# Mutating a nanobody against nitrite reductase

Target, nitrite reductase from an Acidobacteriota bacterium: MMAMEGFFDAGPVDSFPRGRGRVVLIEGVRVAVFRLDRGWFALKDACPHMGSSLADGRIRDDRVTCRWHAWSFDLATGESDSKRKACARVYELRKEGDHVWLKPPPPVGQPPQEDDEWMGADPETWFR

Starting nanobody, numbered sequentially along the chain: DVQLVESGGGLVQPGGSLRLSCAASGDISRFYVMGWYRQAPGKQRELVATIRSSGTLNYADSVKGRFTISRDNAKNTVYLQMNSLRPEDTAVYYCNAARFDDDLFLLIYWGQGTLVTVSS

Computed backbone of the complex, before any changes:
Amino acid sequence: MMAMEGFFDAGPVDSFPRGRGRVVLIEGVRVAVFRLDRGWFALKDACPHMGSSLADGRIRDDRVTCRWHAWSFDLATGESDSKRKACARVYELRKEGDHVWLKPPPPVGQPPQEDDEWMGADPETWFR
Amino acid sequence: DVQLVESGGGLVQPGGSLRLSCAASGDISRFYVMGWYRQAPGKQRELVATIRSSGTLNYADSVKGRFTISRDNAKNTVYLQMNSLRPEDTAVYYCNAARFDDDLFLLIYWGQGTLVTVSS
């Protein structure tokens, strides 16, 4: 059984419109949830370029295109259509009961949280 | 429940090579996309390379021509061959995969990470 640690309730499955994005608030952050025929996706509802809503974007071929500057992002990976652009932040989804639950991606800029020994990437720490 | 375990990290000199492996506890042919991300201390996690179920490959500009992603479905493993390594490639490398469950919810899996240090 998958642990629900780090997941936040986003509301009833039936509250999400088919074929378009809906914004929910997760721990104070706007998240665009996309209920599509081919699958459910969730991205932080802020285009990495200028912060515009991705929930209002056009959806085609598992990508969402921001309406302001036409930047396009892969819904599953957040990958932009240009390698010069920052990636959209992708949320994990789970169904529990009749509700959608969302897990935020790891925080930006934080060091790994696994073993303290390997966090020392500086060669000087290798001889400890 | 699928687990991803990276291996192959270590200390290497500039210009050297390493091959990272990501072993999955389940059938990787069911994954929509698998890939590698990396995070250096104090920096945001960045996409390095992805391979889709279609076979489509994608690479960050900073690694094109030097890194190659591949998969072996029989071994349930994804690889990242890293050549011509530079000090700026120093990071923890994470395997990542996504697939849809029976309700078509996107499931995302992350490995624990493997450290790559490129230094003289």

Every structure and outcome here is a computer prediction, and none is a laboratory measurement.

## Candidate 1

Y32N and F100Y go into the starting design, the initial reference. Binder Tyr32, in CDR1, hydrogen-bonds to target Asp62 and touches Ala76, while Phe100, in CDR3, rests against target Gly39 and Phe41.

The thing to know about this pair is that it greatly weakens the predicted interaction. No reliable pose emerges, and the effects of losing a ring at 32 and adding a hydroxyl at 100 cannot be separated.

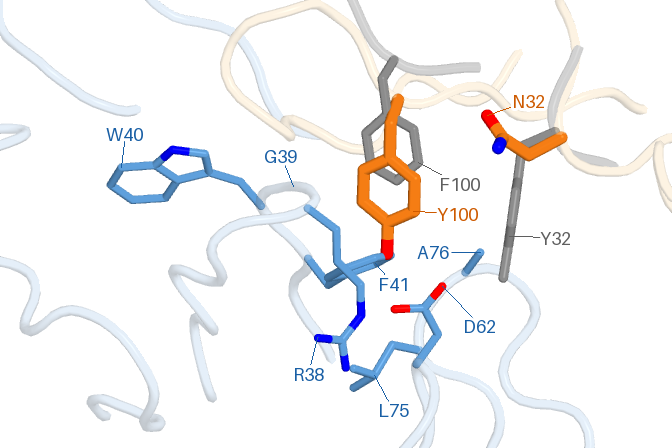
Y32N and F100Y overlaid on the earlier pose near target Gly39, Phe41, Asp62 and Ala76, with old side chains gray, new ones orange and target residues blue. These views use one predicted model apiece and draw its polar contacts as dashes; the text follows the consensus of the predictions, so the two can differ.

## Candidate 2

R52Y replaces a CDR2 arginine that forms salt bridges with target Asp74 and Glu79.

For this variant, predicted affinity holds roughly steady. Tyr52 hydrogen-bonds to target Asp74, Thr77 and Glu79 and lies against Asp74, apparently compensating for the lost charge. The reference stays.

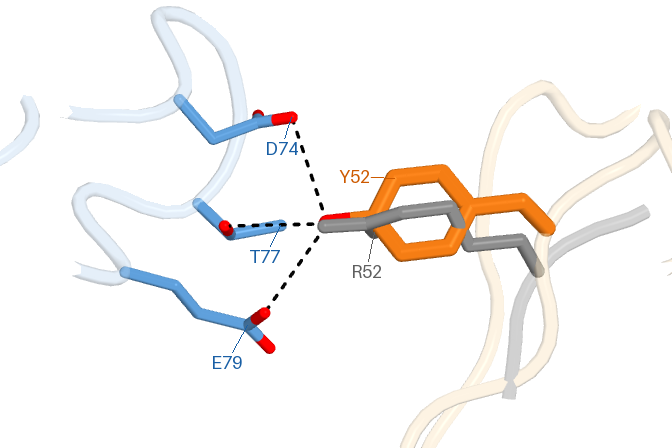
R52Y beside target Asp74, Thr77 and Glu79.

## Candidate 3

F105Q changes a CDR3 phenylalanine nestled among target Trp40, Leu93, Arg94, Lys95 and Val100.

The outcome for modelled engagement of the target is a large loss, with no dependable pose. A polar amide is probably a poor substitute for a ring in this largely nonpolar pocket.

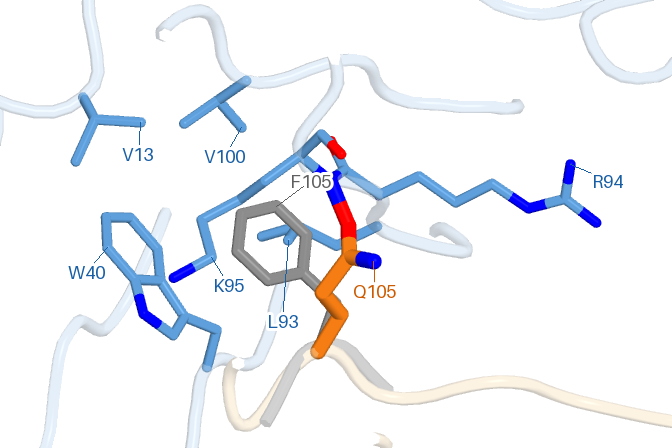
F105Q among target Trp40, Leu93, Arg94, Lys95 and Val100.

## Candidate 4

Y32S shortens the CDR1 tyrosine that reaches target Asp62 and Ala76.

Predicted outcome: the complex is strongly destabilized, and the binder has no convincing placement. Serine keeps a hydroxyl but lacks the ring's reach and surface. Asparagine is also small, so this may help explain candidate 1.

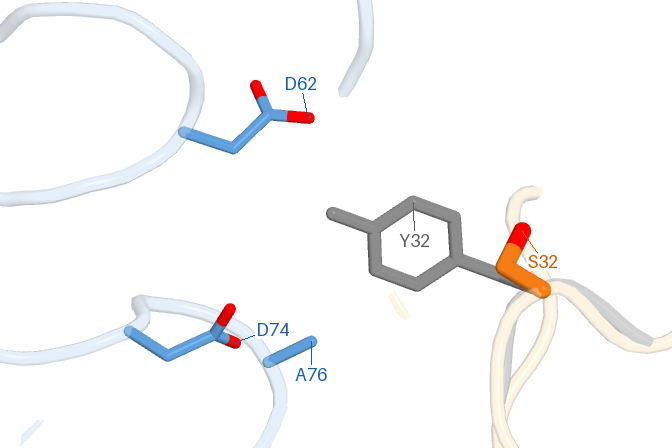
Y32S overlaid on the earlier pose near target Asp62, Asp74 and Ala76.

## Candidate 5

L104F and F105W enlarge neighboring CDR3 residues. Leu104 makes a backbone-to-backbone hydrogen bond with target Trp40, and Phe105 fills the pocket between target Trp40 and Val100.

Together they weaken the predicted interaction severely, leaving no trustworthy pose. Crowding is plausible, but it could arise at either position.

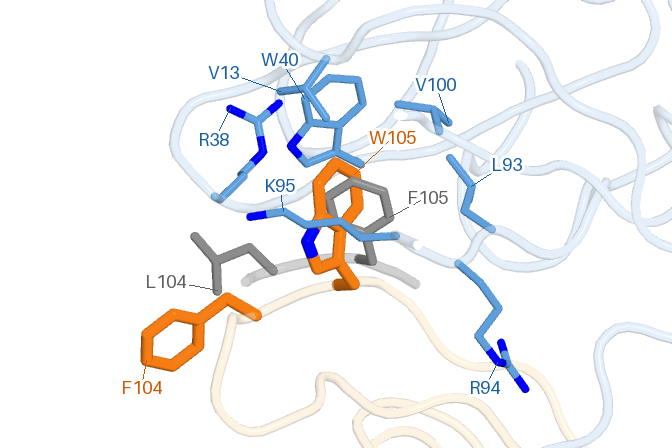
L104F and F105W overlaid on the earlier pose near target Arg38, Trp40, Leu93 and Val100.

## Candidate 6

D103G accompanies L104F. In CDR3, Asp103 lies against target Lys95, and Leu104 bonds through its backbone to target Trp40.

For this variant, predicted affinity declines, and the pose is uncertain. Both candidates carrying Phe104 lose ground, which hints that bulk is unwelcome there, although removing an acid beside a lysine could also be costly.

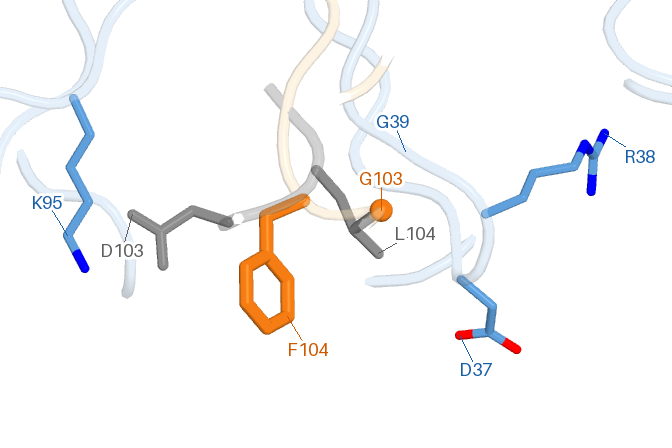
D103G and L104F overlaid on the earlier pose near target Asp37, Arg38, Gly39 and Lys95.

## Candidate 7

F100L and L104G make two CDR3 side chains smaller. Phe100 touches target Gly39 and Phe41, while Leu104 holds target Trp40 by its backbone.

The outcome for computed engagement is an improvement, and this becomes the reference. The pose shifts: Leu100 meets target Arg38 and Phe41, Gly104 keeps the Trp40 bond, and binder Leu106 gains contact with Phe41. A backbone bond needs no side chain, and less bulk may let the loop settle against the target strand. Neither mutation can be credited alone.

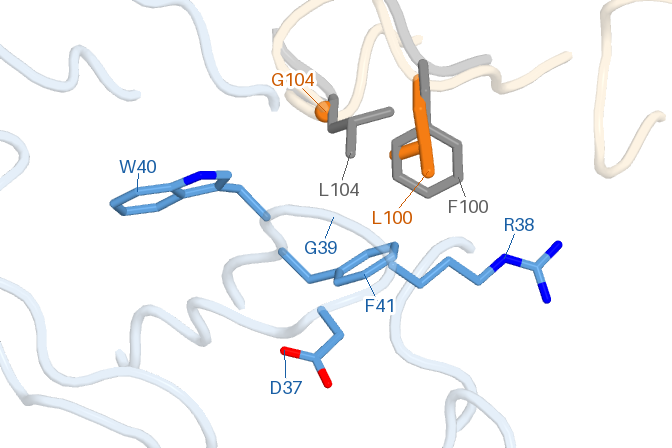
F100L and L104G along target Arg38, Gly39, Trp40 and Phe41.

## Candidate 8

A98K lengthens a CDR3 alanine that has no consistent contact with the target.

Predicted outcome: a more stable complex. The pose adjusts, and Lys98 lies against target Ala76. No salt bridge appears, so the benefit may come from lysine's long, flexible hydrocarbon stem reaching the target loop. The new reference carries F100L, L104G and A98K.

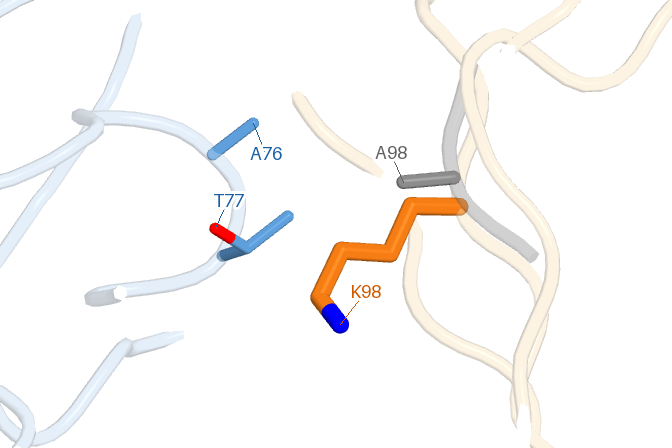
A98K beside target Ala76 and Thr77.

## Candidate 9

R52Y is combined with I108A. In this reference, Arg52 forms a salt bridge with target Asp74, and Ile108, in CDR3, touches target Glu92 and hydrogen-bonds to it through the backbone.

The main point about this pair is that it sharply weakens the predicted interaction, and no credible pose remains. Since R52Y was tolerated in the starting design, suspicion falls on the loss of isoleucine's packing surface.

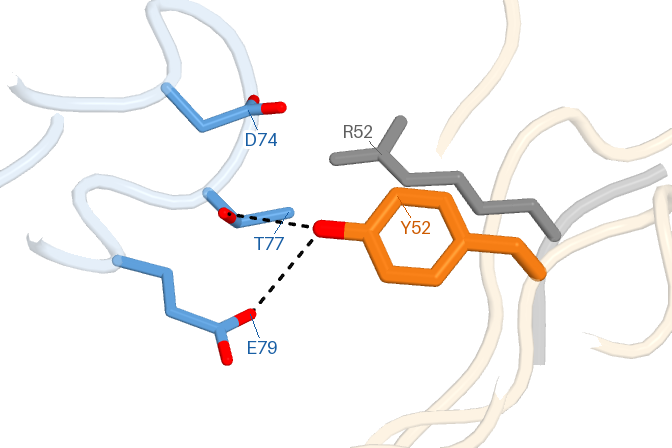
R52Y near target Asp74, Thr77 and Glu79.

## Candidate 10

N58K comes with L100F, which restores the original ring. Asn58, in CDR2, touches and hydrogen-bonds to target Glu79, and Leu100 rests on target Phe41.

For this variant, predicted affinity is about the same, so the reference stays. Lys58 touches Glu79 without a hydrogen bond or salt bridge. Phe100 spreads across target Arg38, Gly39 and Phe41, but binder Leu106 loses its Trp40 backbone bond and its Phe41 contact. Gains and losses may cancel, and leucine does not look essential at 100.

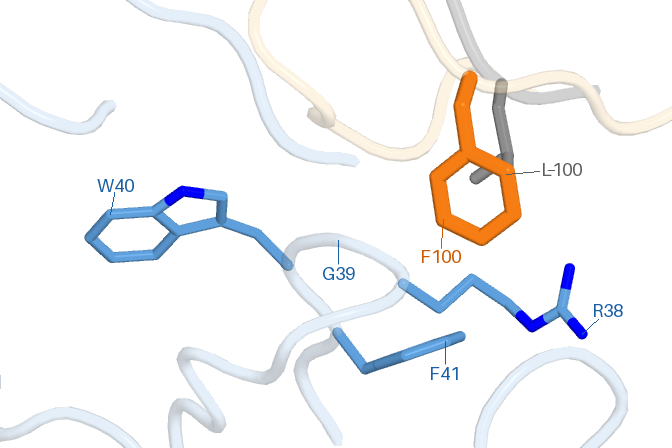
L100F beside target Arg38, Gly39, Trp40 and Phe41.

## Candidate 11

K98F puts a ring in place of the binder lysine that touches target Ala76.

The outcome for modelled engagement is a loss. Phe98 contacts both Ala76 and Thr77, but the pose moves and framework Arg45 loses touch with target Pro106. A rigid ring may fit here only by displacing the binder.

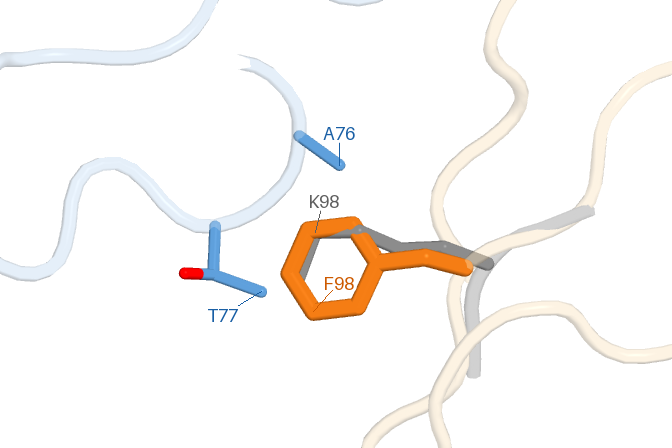
K98F beside target Ala76 and Thr77.

## Candidate 12

R52Y is now tried alone on the current reference, removing the binder's salt bridge to target Asp74.

Predicted outcome: the complex is essentially as stable as before, and Arg52 is kept. Tyr52 hydrogen-bonds to target Thr77 and Glu79 and leans on Thr77. This acidic patch seems to accept a neutral donor, which points more firmly to I108A as the cause of the loss in candidate 9.

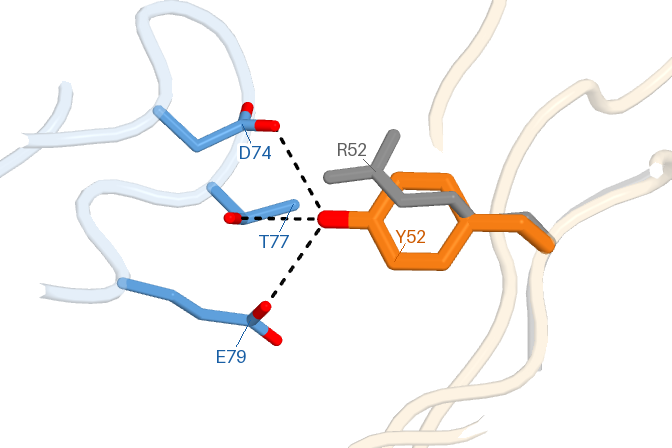
R52Y with target Asp74, Thr77 and Glu79.

## Candidate 13

L106P alters a CDR3 leucine whose backbone hydrogen-bonds to the backbones of target Trp40 and Leu93, and whose side chain touches Phe41 and Ala76.

This mutation drastically weakens the predicted interaction, and no reliable pose is found. Proline has no amide hydrogen to donate and restricts the backbone, so it probably disrupts the pairing with the target strands.

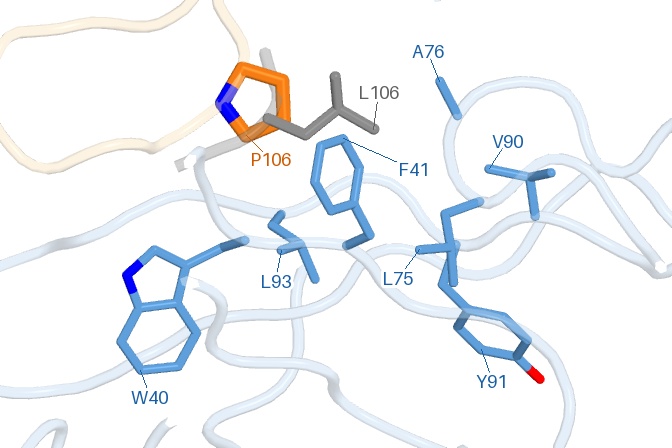
L106P near target Trp40, Phe41, Ala76 and Leu93.

## Candidate 14

F105L and L107D flank binder Leu106. Phe105 occupies the pocket of target Trp40, Leu93, Arg94, Lys95 and Val100, and Leu107 lies against Arg94.

For this variant, predicted affinity falls steeply. In a shifted pose, Leu105 keeps Trp40, Leu93 and Arg94 but no longer reaches Lys95 or Val100, while binder Leu100 picks up target Gly39. Asp107 forms a salt bridge with Arg94 but sits close to the like-charged target Glu92. An underfilled pocket, repulsion or both could be responsible.

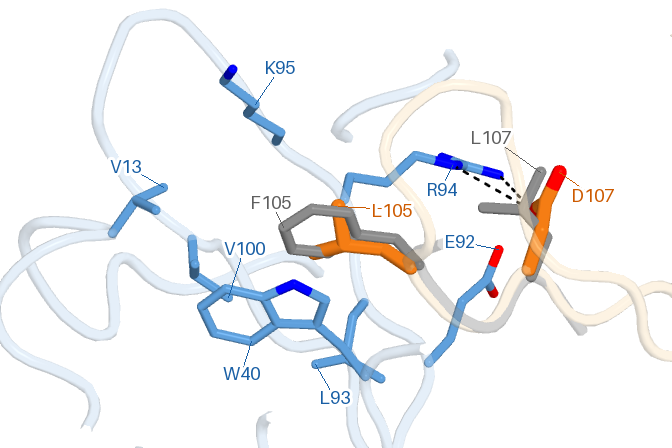
F105L and L107D among target Trp40, Glu92, Arg94, Lys95 and Val100.

## Candidate 15

K98H swaps the binder lysine lying against target Ala76 for histidine.

The outcome for computed engagement is a decline. His98 hydrogen-bonds to the backbone of Ala76, and the pose shifts. Both rings tried here fare worse than lysine, suggesting that flexibility or positive charge matters more than an added local contact.

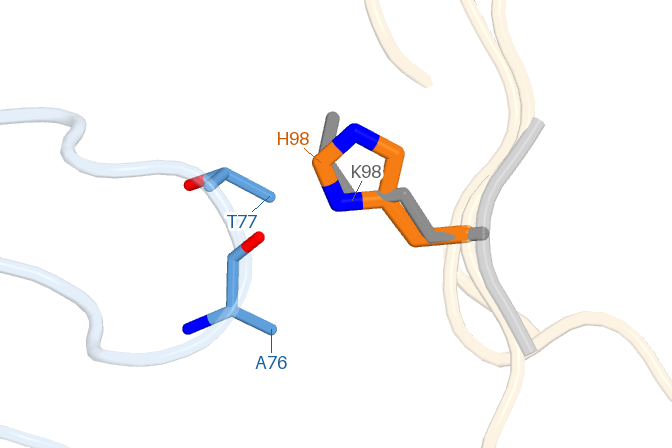
K98H beside target Ala76 and Thr77.

## Candidate 16

L106M replaces the branched CDR3 leucine that touches target Phe41 and Ala76 and makes backbone bonds to Trp40 and Leu93.

Predicted outcome: a much less stable complex. Met106 keeps the side-chain contacts and the Leu93 bond, but the pose moves and the Trp40 bond disappears, while binder Leu100 gains target Gly39. Leucine's shape may help seat the loop. The missing bond cannot fully explain the drop, since candidate 10 loses it too without an overall cost.

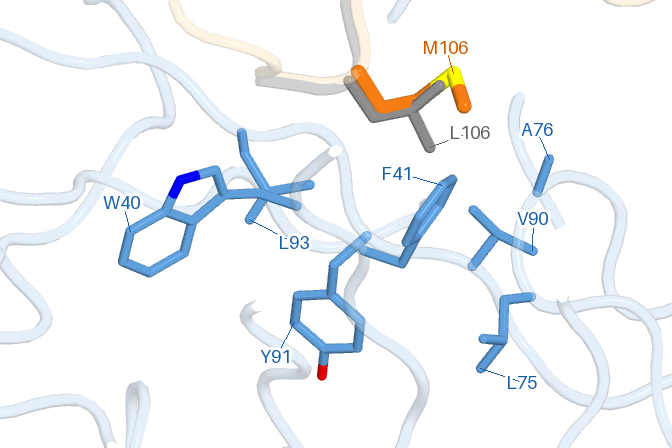
L106M near target Trp40, Phe41, Ala76 and Leu93.

## What this target wants from a binder

The best design is candidate 8, carrying A98K, F100L and L104G. It is predicted to bind far better than the starting design, with moderate confidence in the modelled interface.

Final sequence: DVQLVESGGGLVQPGGSLRLSCAASGDISRFYVMGWYRQAPGKQRELVATIRSSGTLNYADSVKGRFTISRDNAKNTVYLQMNSLRPEDTAVYYCNAKRLDDDGFLLIYWGQGTLVTVSS

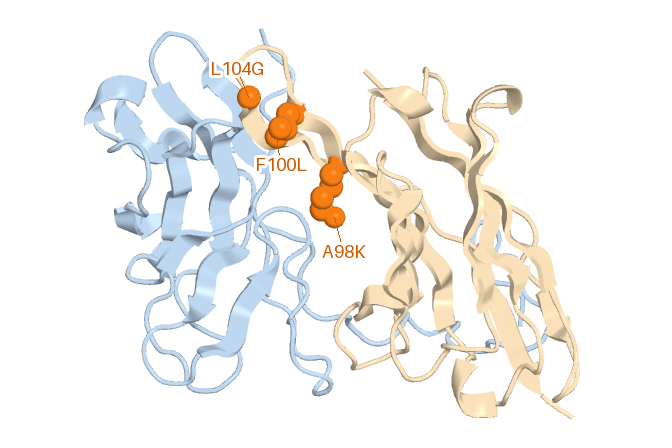
The final complex, with the target pale blue, the binder pale orange and side chains that differ from the start as orange spheres.

The predictions favor an interface built on CDR3. Gly104 and Leu106 pair their backbones with target Trp40, and Leu106 also pairs with Leu93. Phe105 fills the adjoining nonpolar pocket, while Leu107 and Ile108 cover the stems of target Arg94 and Glu92. Asp103 forms a salt bridge with target Lys95.

Around this core, the predictions favor tyrosine at binder position 32 and a flexible lysine at 98, both against target Ala76. Position 100 appears to accept leucine or phenylalanine beside target Phe41. Position 52 takes arginine or tyrosine, each able to donate hydrogen bonds to the target's acidic patch. Framework contacts with target Pro106, Val108 and Trp118 extend the interface, though no mutation tests them directly.

The predictions argue against serine at 32, rings at 98, glutamine at 105, and proline or methionine at 106. Bulk at 104, other side-chain sizes at 105, an acid at 107 and alanine at 108 also look unfavorable, but that evidence comes only from paired mutations.